# Shaping a minibinder for arsenate reductase

A cysteine in a loop, flanked by small hydroxyl-bearing residues, is the landmark of this site on Flavobacterium arsenate reductase. The design facing it was a helical minibinder of 78 residues.

Target sequence: MEFLYLSTCSTCKRIMQLLPKHKDLNFRDVKVNPLSLEEVRQLAALSGSFTALINKRSQQFKISGISSKDLTEAQSEQLLVTHYSYLARPILVIDSHIYIGNSSSTVAAMVNKLT

Starting binder: SRHLRRVLEEIKGKTVQQIVEILDDHEVSFREIAAFALEEVKDEELKAKFRKMYAKLKDDKEASKLFMEINRQWAKEQ

Co-folded model of the target and the binder:
Amino acid sequence: MEFLYLSTCSTCKRIMQLLPKHKDLNFRDVKVNPLSLEEVRQLAALSGSFTALINKRSQQFKISGISSKDLTEAQSEQLLVTHYSYLARPILVIDSHIYIGNSSSTVAAMVNKLT
Amino acid sequence: SRHLRRVLEEIKGKTVQQIVEILDDHEVSFREIAAFALEEVKDEELKAKFRKMYAKLKDDKEASKLFMEINRQWAKEQ
Repeated sequence: MEFLYLSTCSTCKRIMQLLPKHKDLNFRDVKVNPLSLEEVRQLAALSGSFTALINKRSQQFKISGISSKDLTEAQSEQLLVTHYSYLARPILVIDSHIYIGNSSSTVAAMVNKLT
Repeated sequence: SRHLRRVLEEIKGKTVQQIVEILDDHEVSFREIAAFALEEVKDEELKAKFRKMYAKLKDDKEASKLFMEINRQWAKEQ
């Protein structure tokens, strides 16, 4: 089981402090250790789409020139291996479940799953 | 704001890609940092030009281009 985050992201670090401790939970800073294409494809298989993994609020995405309304699966796949800022954060992967983002409902689901 | 001033100082001497990374890491938009930085420009004619450009911004891509112009002027004045 793995928690994907950025060590420079205060929101991610606050969420990490809310998680129940679990000996098998690995933390991965995706700036230091970026996802490979194969890993992105594995996440997309769990989420059901590459676009679900895109951080649409990032400046990296907003300056790309791609409208969020026009974003295709092929474009999303390519962006996700181009730069770590395109990836939504945090992401919890446990068993075959994936939890994406920092909304209060998503964070509560992460905490519940790790309890 | 002290937060935006610290971010602007960190941006000094950085490439465009590094600036994007710094902004995203600090959860700051180009629109926010451009608004802060334009008020730090000492040249009054350029400041007035930047204010007019800022008022007409349509999206973050335009804000990034405006910020780069502002940042170049601000860095020159340092």

All structures and outcomes here were computed, and none was tested experimentally. In each trial, a script made one or more substitutions in the template, meaning the best design so far.

## 1. Glu21Gln

The binder's Glu21, in helix 2, hydrogen-bonded to the target's His83 and lay against that ring and neighbouring Tyr84. As a result of Glu21Gln, predicted affinity decreased. The amide bonded to Tyr84 but left His83, and binder Gln17 lost its hydrogen bond to target Gln60. An acid may suit this histidine better.

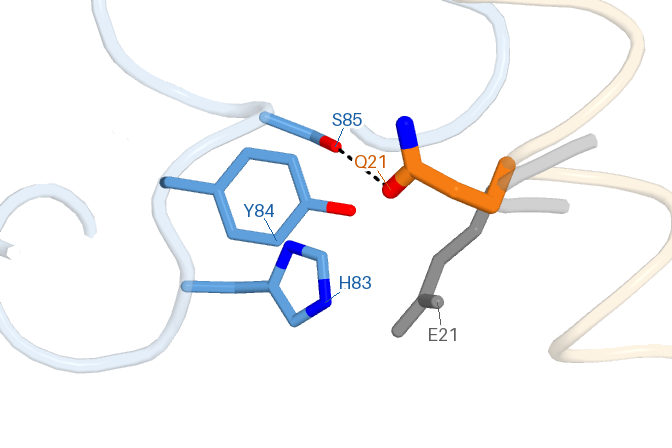
Glu21Gln near target His83 and Tyr84, with the old side chain gray, the new one orange and target residues blue. In every panel, a dashed line is a polar contact in that particular model; some don't hold up in repeat predictions, and the text doesn't count them.

## 2. Phe30Leu

Phe30Leu changed a binder residue in helix 3 whose ring rested on the target's Gln59 and Ile63. What followed was a severe impairment of predicted binding. The backbone hydrogen bond to Gln59 survived, but the packing vanished, suggesting that leucine could not cover this surface as an aromatic ring did.

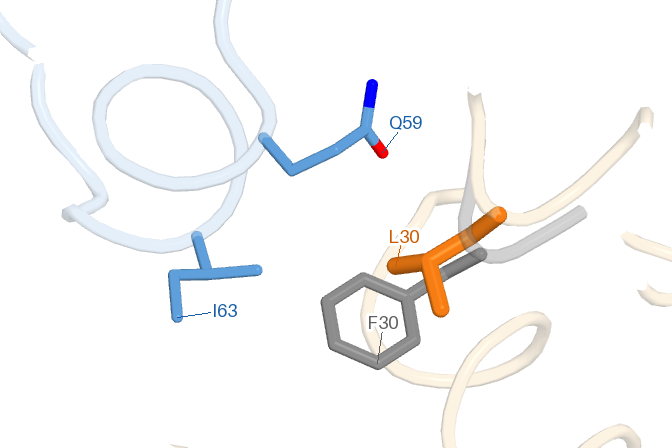
Phe30Leu beside target Gln59 and Ile63.

## 3. Asp24Ser

The binder's Asp24, in helix 2, nestled against target Ser58 and Gln59 and hydrogen-bonded to the backbone of Gln59 and Gln60. After Asp24Ser, predicted affinity was about the same, and the template kept aspartate. Serine lost the packing but preserved the hydrogen bonds, which probably mattered more than the charge.

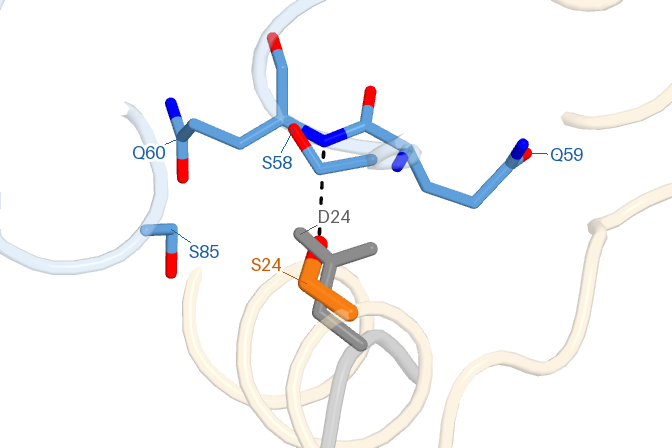
Asp24Ser among target Ser58, Gln59, Gln60 and Ser85.

## 4. Asp25Phe/Phe30Tyr

Binder Asp25, in helix 2, formed a salt bridge with target Lys31 and a hydrogen bond with Thr8, while binder Phe30 covered target Gln59 and Ile63. Swapping in Asp25Phe/Phe30Tyr left a far weaker predicted binder. No reliable pose emerged. Losing the salt bridge was a plausible cause, but this trial could not separate the substitutions.

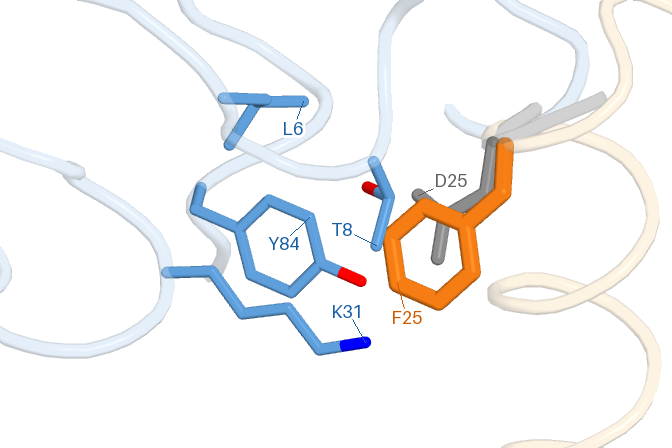
Asp25Phe laid onto the earlier design's pose, near target Thr8, Lys31 and Tyr84.

## 5. Leu46Lys

Leu46, in the binder's helix 4, had no lasting contact with the target. With Leu46Lys, computed affinity roughly held, and the substitution was not kept. Lysine found no steady partner either, as expected away from the interface, although binder Gln17 lost its bond to target Gln60.

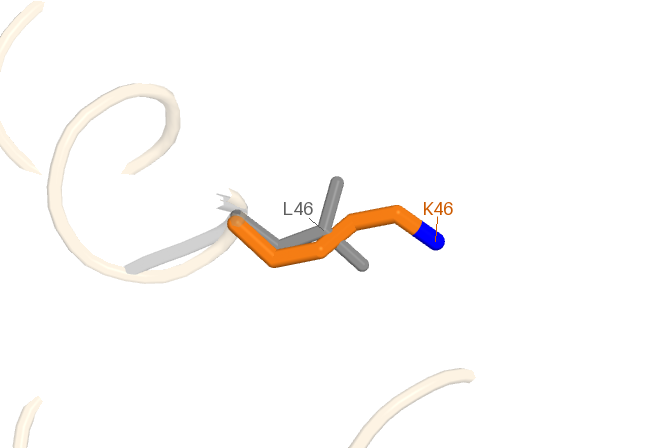
Leu46Lys, with the old binder laid onto the new pose and no target residue close enough to draw.

## 6. Val20Ile

Val20Ile altered the binder's helix 2 where it leaned on target Gln59, Gln60 and Ile63. The predicted effect was enhanced binding, and this design became the template. Isoleucine touched the same residues, perhaps filling the space more snugly with its extra carbon. Elsewhere, binder Asp25 gained packing against target Tyr84, while binder Gln17 lost its bond to target Gln60.

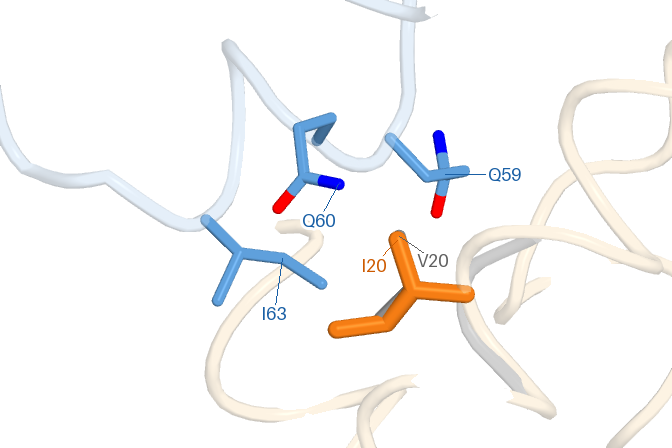
Val20Ile against target Gln59, Gln60 and Ile63.

## 7. Asp24Tyr

In the new template, binder Asp24 sat among target Ser58, Gln59 and Ser85, still bonded to the target backbone. After Asp24Tyr, predicted affinity was far lower. The binder could not be placed with confidence, likely because the ring was too large for a niche that accepted aspartate and serine.

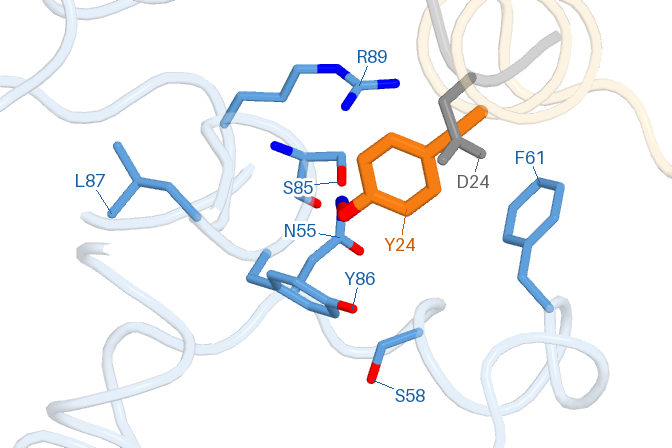
Asp24Tyr with target Ser58, Phe61, Ser85 and Arg89.

## 8. Asp24Pro

Binder Asp24 also used its own backbone to hydrogen-bond to target Arg89. Introducing Asp24Pro made the design a much weaker binder in the prediction, with no dependable pose. Proline has no polar side chain to offer, and its lack of a backbone NH may have disturbed helix 2.

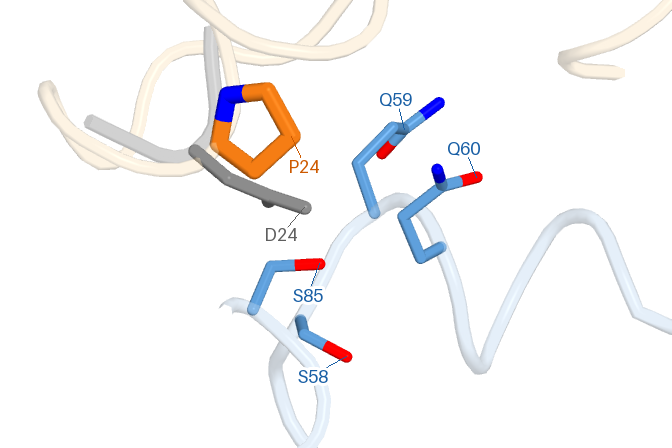
Asp24Pro beside target Ser58, Gln59, Gln60 and Ser85.

## 9. Glu21Arg/Glu27Gln

Binder Glu21 bonded to target His83, while Glu27, in a binder loop, touched target Cys9 and bonded to the side chain and backbone of Thr11. As a result of Glu21Arg/Glu27Gln, predicted affinity fell steeply. Arginine retained His83 and glutamine retained Cys9, but the bonds to Thr11 disappeared. Removing either acid could have contributed.

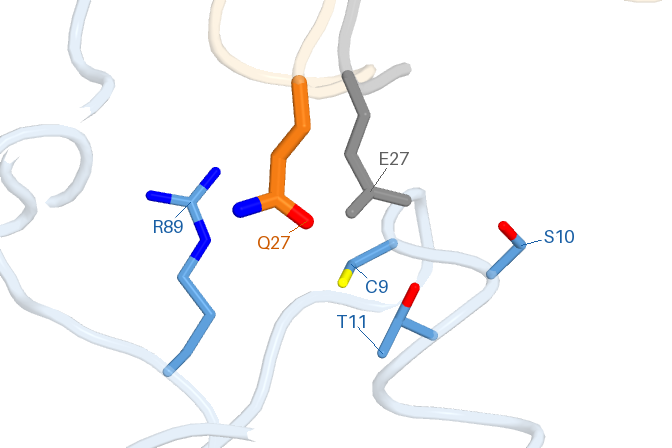
Glu27Gln near target Cys9, Ser10, Thr11 and Arg89.

## 10. Phe30Tyr

Phe30Tyr added a hydroxyl to the binder ring lying on target Gln59 and Ile63. Essentially no net effect on modelled binding followed, so phenylalanine stayed. Tyrosine preserved the packing and backbone hydrogen bond, supporting the need for an aromatic ring. This also pointed to Asp25Phe as the likelier problem in trial 4, though the templates differed.

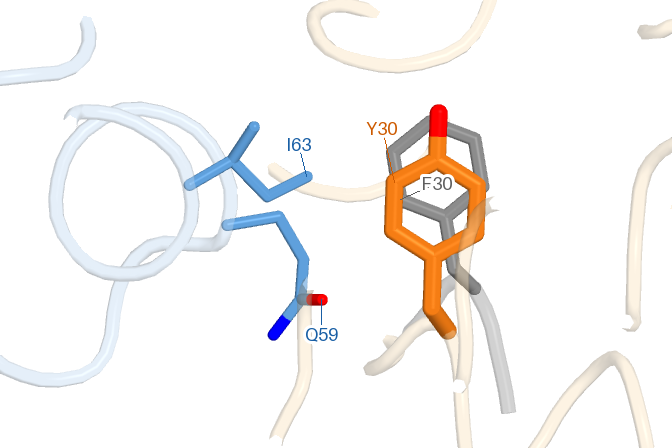
Phe30Tyr against target Gln59 and Ile63.

## 11. Asp25Trp/Phe30Ser

Binder Asp25 engaged target Thr8, Lys31 and Tyr84, and binder Phe30 lay over target Gln59 and Ile63. After Asp25Trp/Phe30Ser, computed affinity was much lower, and the pose was uncertain. Bulk in place of a salt bridge, the missing ring at position 30, or both might have been responsible.

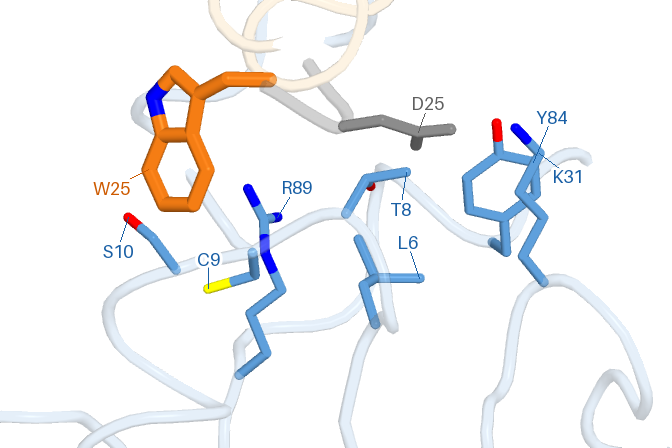
Asp25Trp among target Thr8, Cys9, Lys31 and Tyr84.

## 12. Ile20Pro/Asp25Asn

Binder Ile20 pressed against target Gln59, Gln60 and Ile63, while binder Asp25 paired with target Lys31. Swapping in Ile20Pro/Asp25Asn gave a far weaker predicted binder. No trustworthy arrangement was found. Proline may have distorted helix 2, and neutral asparagine cannot form a salt bridge, but their separate costs remained unknown.

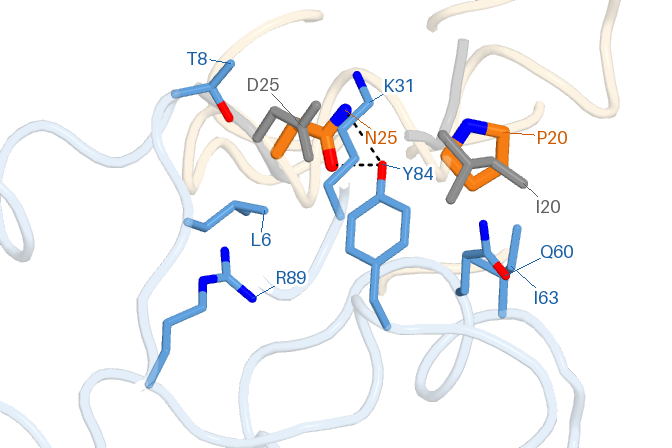
Ile20Pro/Asp25Asn with target Thr8, Lys31, Gln60, Ile63 and Tyr84.

## 13. Asp24Glu

Binder Asp24 reached the backbone of target Gln59 and Gln60 with a short acidic side chain. With Asp24Glu, predicted affinity dropped sharply, leaving no convincing pose. Glutamate carries the same charge one carbon farther out, so the niche appeared to be strict about length.

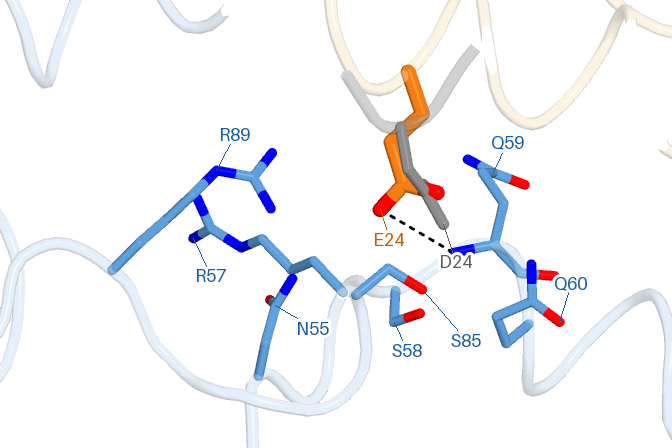
Asp24Glu near target Ser58, Gln59, Gln60 and Arg89.

## 14. Gln17Leu/Phe30Lys

Gln17Leu/Phe30Lys changed a helix 2 glutamine of the binder that only grazed target Gln60 and His83, along with the ring covering target Gln59 and Ile63. A major impairment of predicted binding followed. The binder's placement was unresolved. Losing the ring would fit trial 2, although a cost from Gln17Leu could not be excluded.

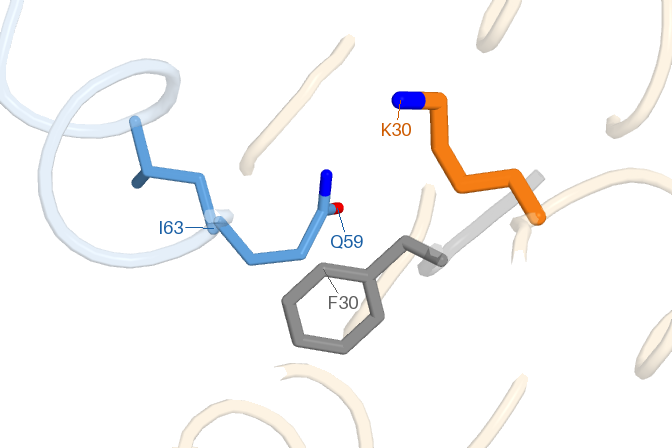
Phe30Lys laid onto the earlier design's pose, beside target Gln59 and Ile63.

## 15. His26Arg/Tyr54Leu

Binder His26, ending helix 2, just brushed target Thr8, and binder Tyr54, in helix 4, had no steady target contact. After His26Arg/Tyr54Leu, predicted affinity was higher, and both substitutions entered the template. Arginine hydrogen-bonded to the Thr8 backbone, binder Asp25 gained a bond to the same threonine, and Leu54 stayed off the interface. Arginine's reach offered a plausible explanation, but neither substitution was tested alone.

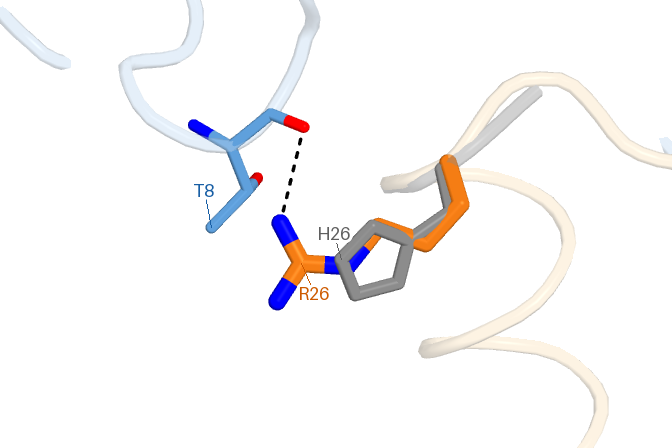
His26Arg beside target Thr8.

## 16. Glu21Asp

Binder Glu21 both touched and hydrogen-bonded to target His83. Swapping in Glu21Asp produced a stronger predicted binder, which became the template. Aspartate kept the bond and settled against target Tyr84, while binder Gln17 regained its bond to target Gln60. The shorter acid may have let helix 2 sit more comfortably.

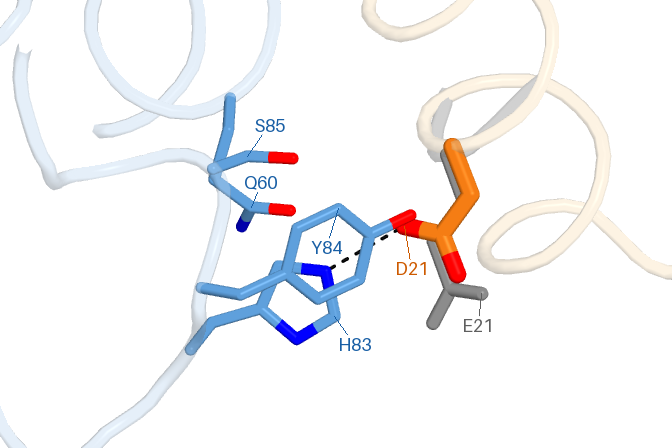
Glu21Asp with target Gln60, His83 and Tyr84.

## 17. Glu27Gln

Binder Glu27 now rested on target Cys9 and hydrogen-bonded to Ser10 and Thr11, including the latter's backbone. As a result of Glu27Gln, computed affinity decreased greatly. Glutamine merely skimmed target Cys9, Thr11 and Arg89. The hydroxyls and backbone NH at the start of this target helix probably favored a carboxylate, which could also account for trial 9.

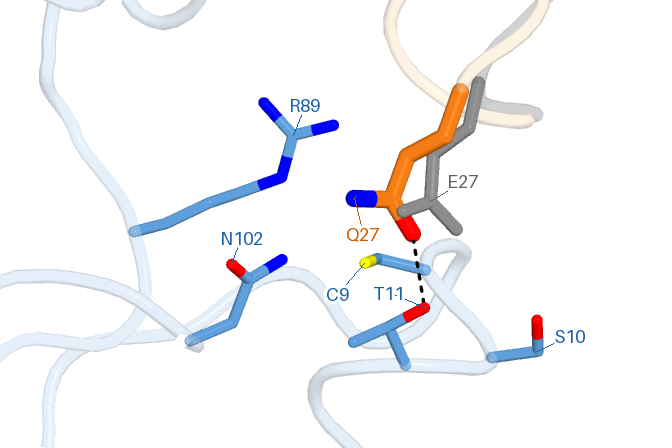
Glu27Gln beside target Cys9, Ser10, Thr11 and Arg89.

## 18. Glu27Asn

Glu27Asn put a shorter amide in place of the binder acid that held target Cys9, Ser10 and Thr11. The consequence for predicted binding was a large impairment. Asparagine bonded to target Arg89 instead, apparently lacking the charge and reach for the original contacts.

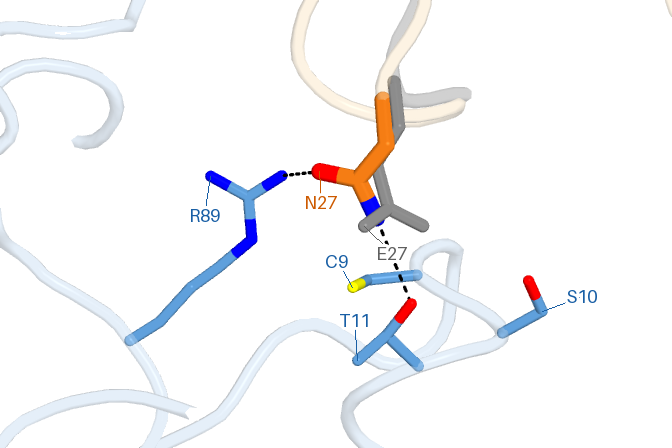
Glu27Asn with target Cys9, Ser10, Thr11 and Arg89.

## 19. Asp24Leu

Binder Asp24 remained tucked against target Ser58, Gln59 and Ser85. After Asp24Leu, predicted affinity was far lower, and no credible pose appeared. Leucine branches like aspartate, but its bulkier, nonpolar side chain presumably crowded the niche and left the target backbone without a partner.

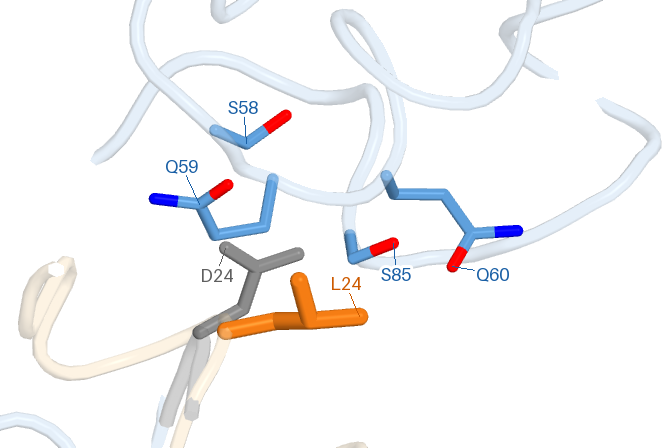
Asp24Leu among target Ser58, Gln59, Gln60 and Ser85.

## What this target wants from a binder

The best design came from trial 16 and carried Val20Ile/Glu21Asp/His26Arg/Tyr54Leu. It was predicted to bind far better than the starting design, with a confidently modelled interface.

Final binder: SRHLRRVLEEIKGKTVQQIIDILDDREVSFREIAAFALEEVKDEELKAKFRKMLAKLKDDKEASKLFMEINRQWAKEQ

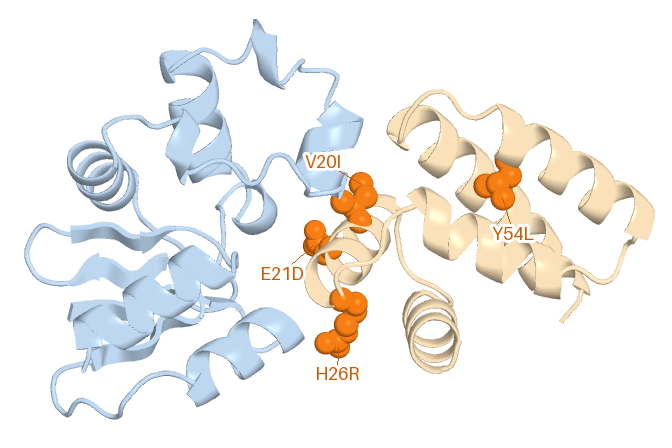
The final complex, with the target pale blue, the binder pale orange and side chains that differ from the start as orange spheres.

The predictions favored an interface carried by binder positions 20, 21, 24, 25, 27 and 30. Position 24 needed a small polar side chain, aspartate or serine, to meet the backbone of target Gln59 and Gln60. Position 27 needed glutamate for target Ser10 and Thr11. Aspartate did best at 21, beside target His83 and Tyr84. Around target Ile63, the preference was for isoleucine at 20 and phenylalanine or tyrosine at 30.

Aspartate at binder position 25, paired with target Lys31, and arginine at 26, reaching target Thr8, also looked favorable, though these positions were only ever changed alongside others.

The predictions argued against longer, bulkier or nonpolar residues at 24, neutral amides at 21 or 27, removal of the ring at 30, and proline within helix 2.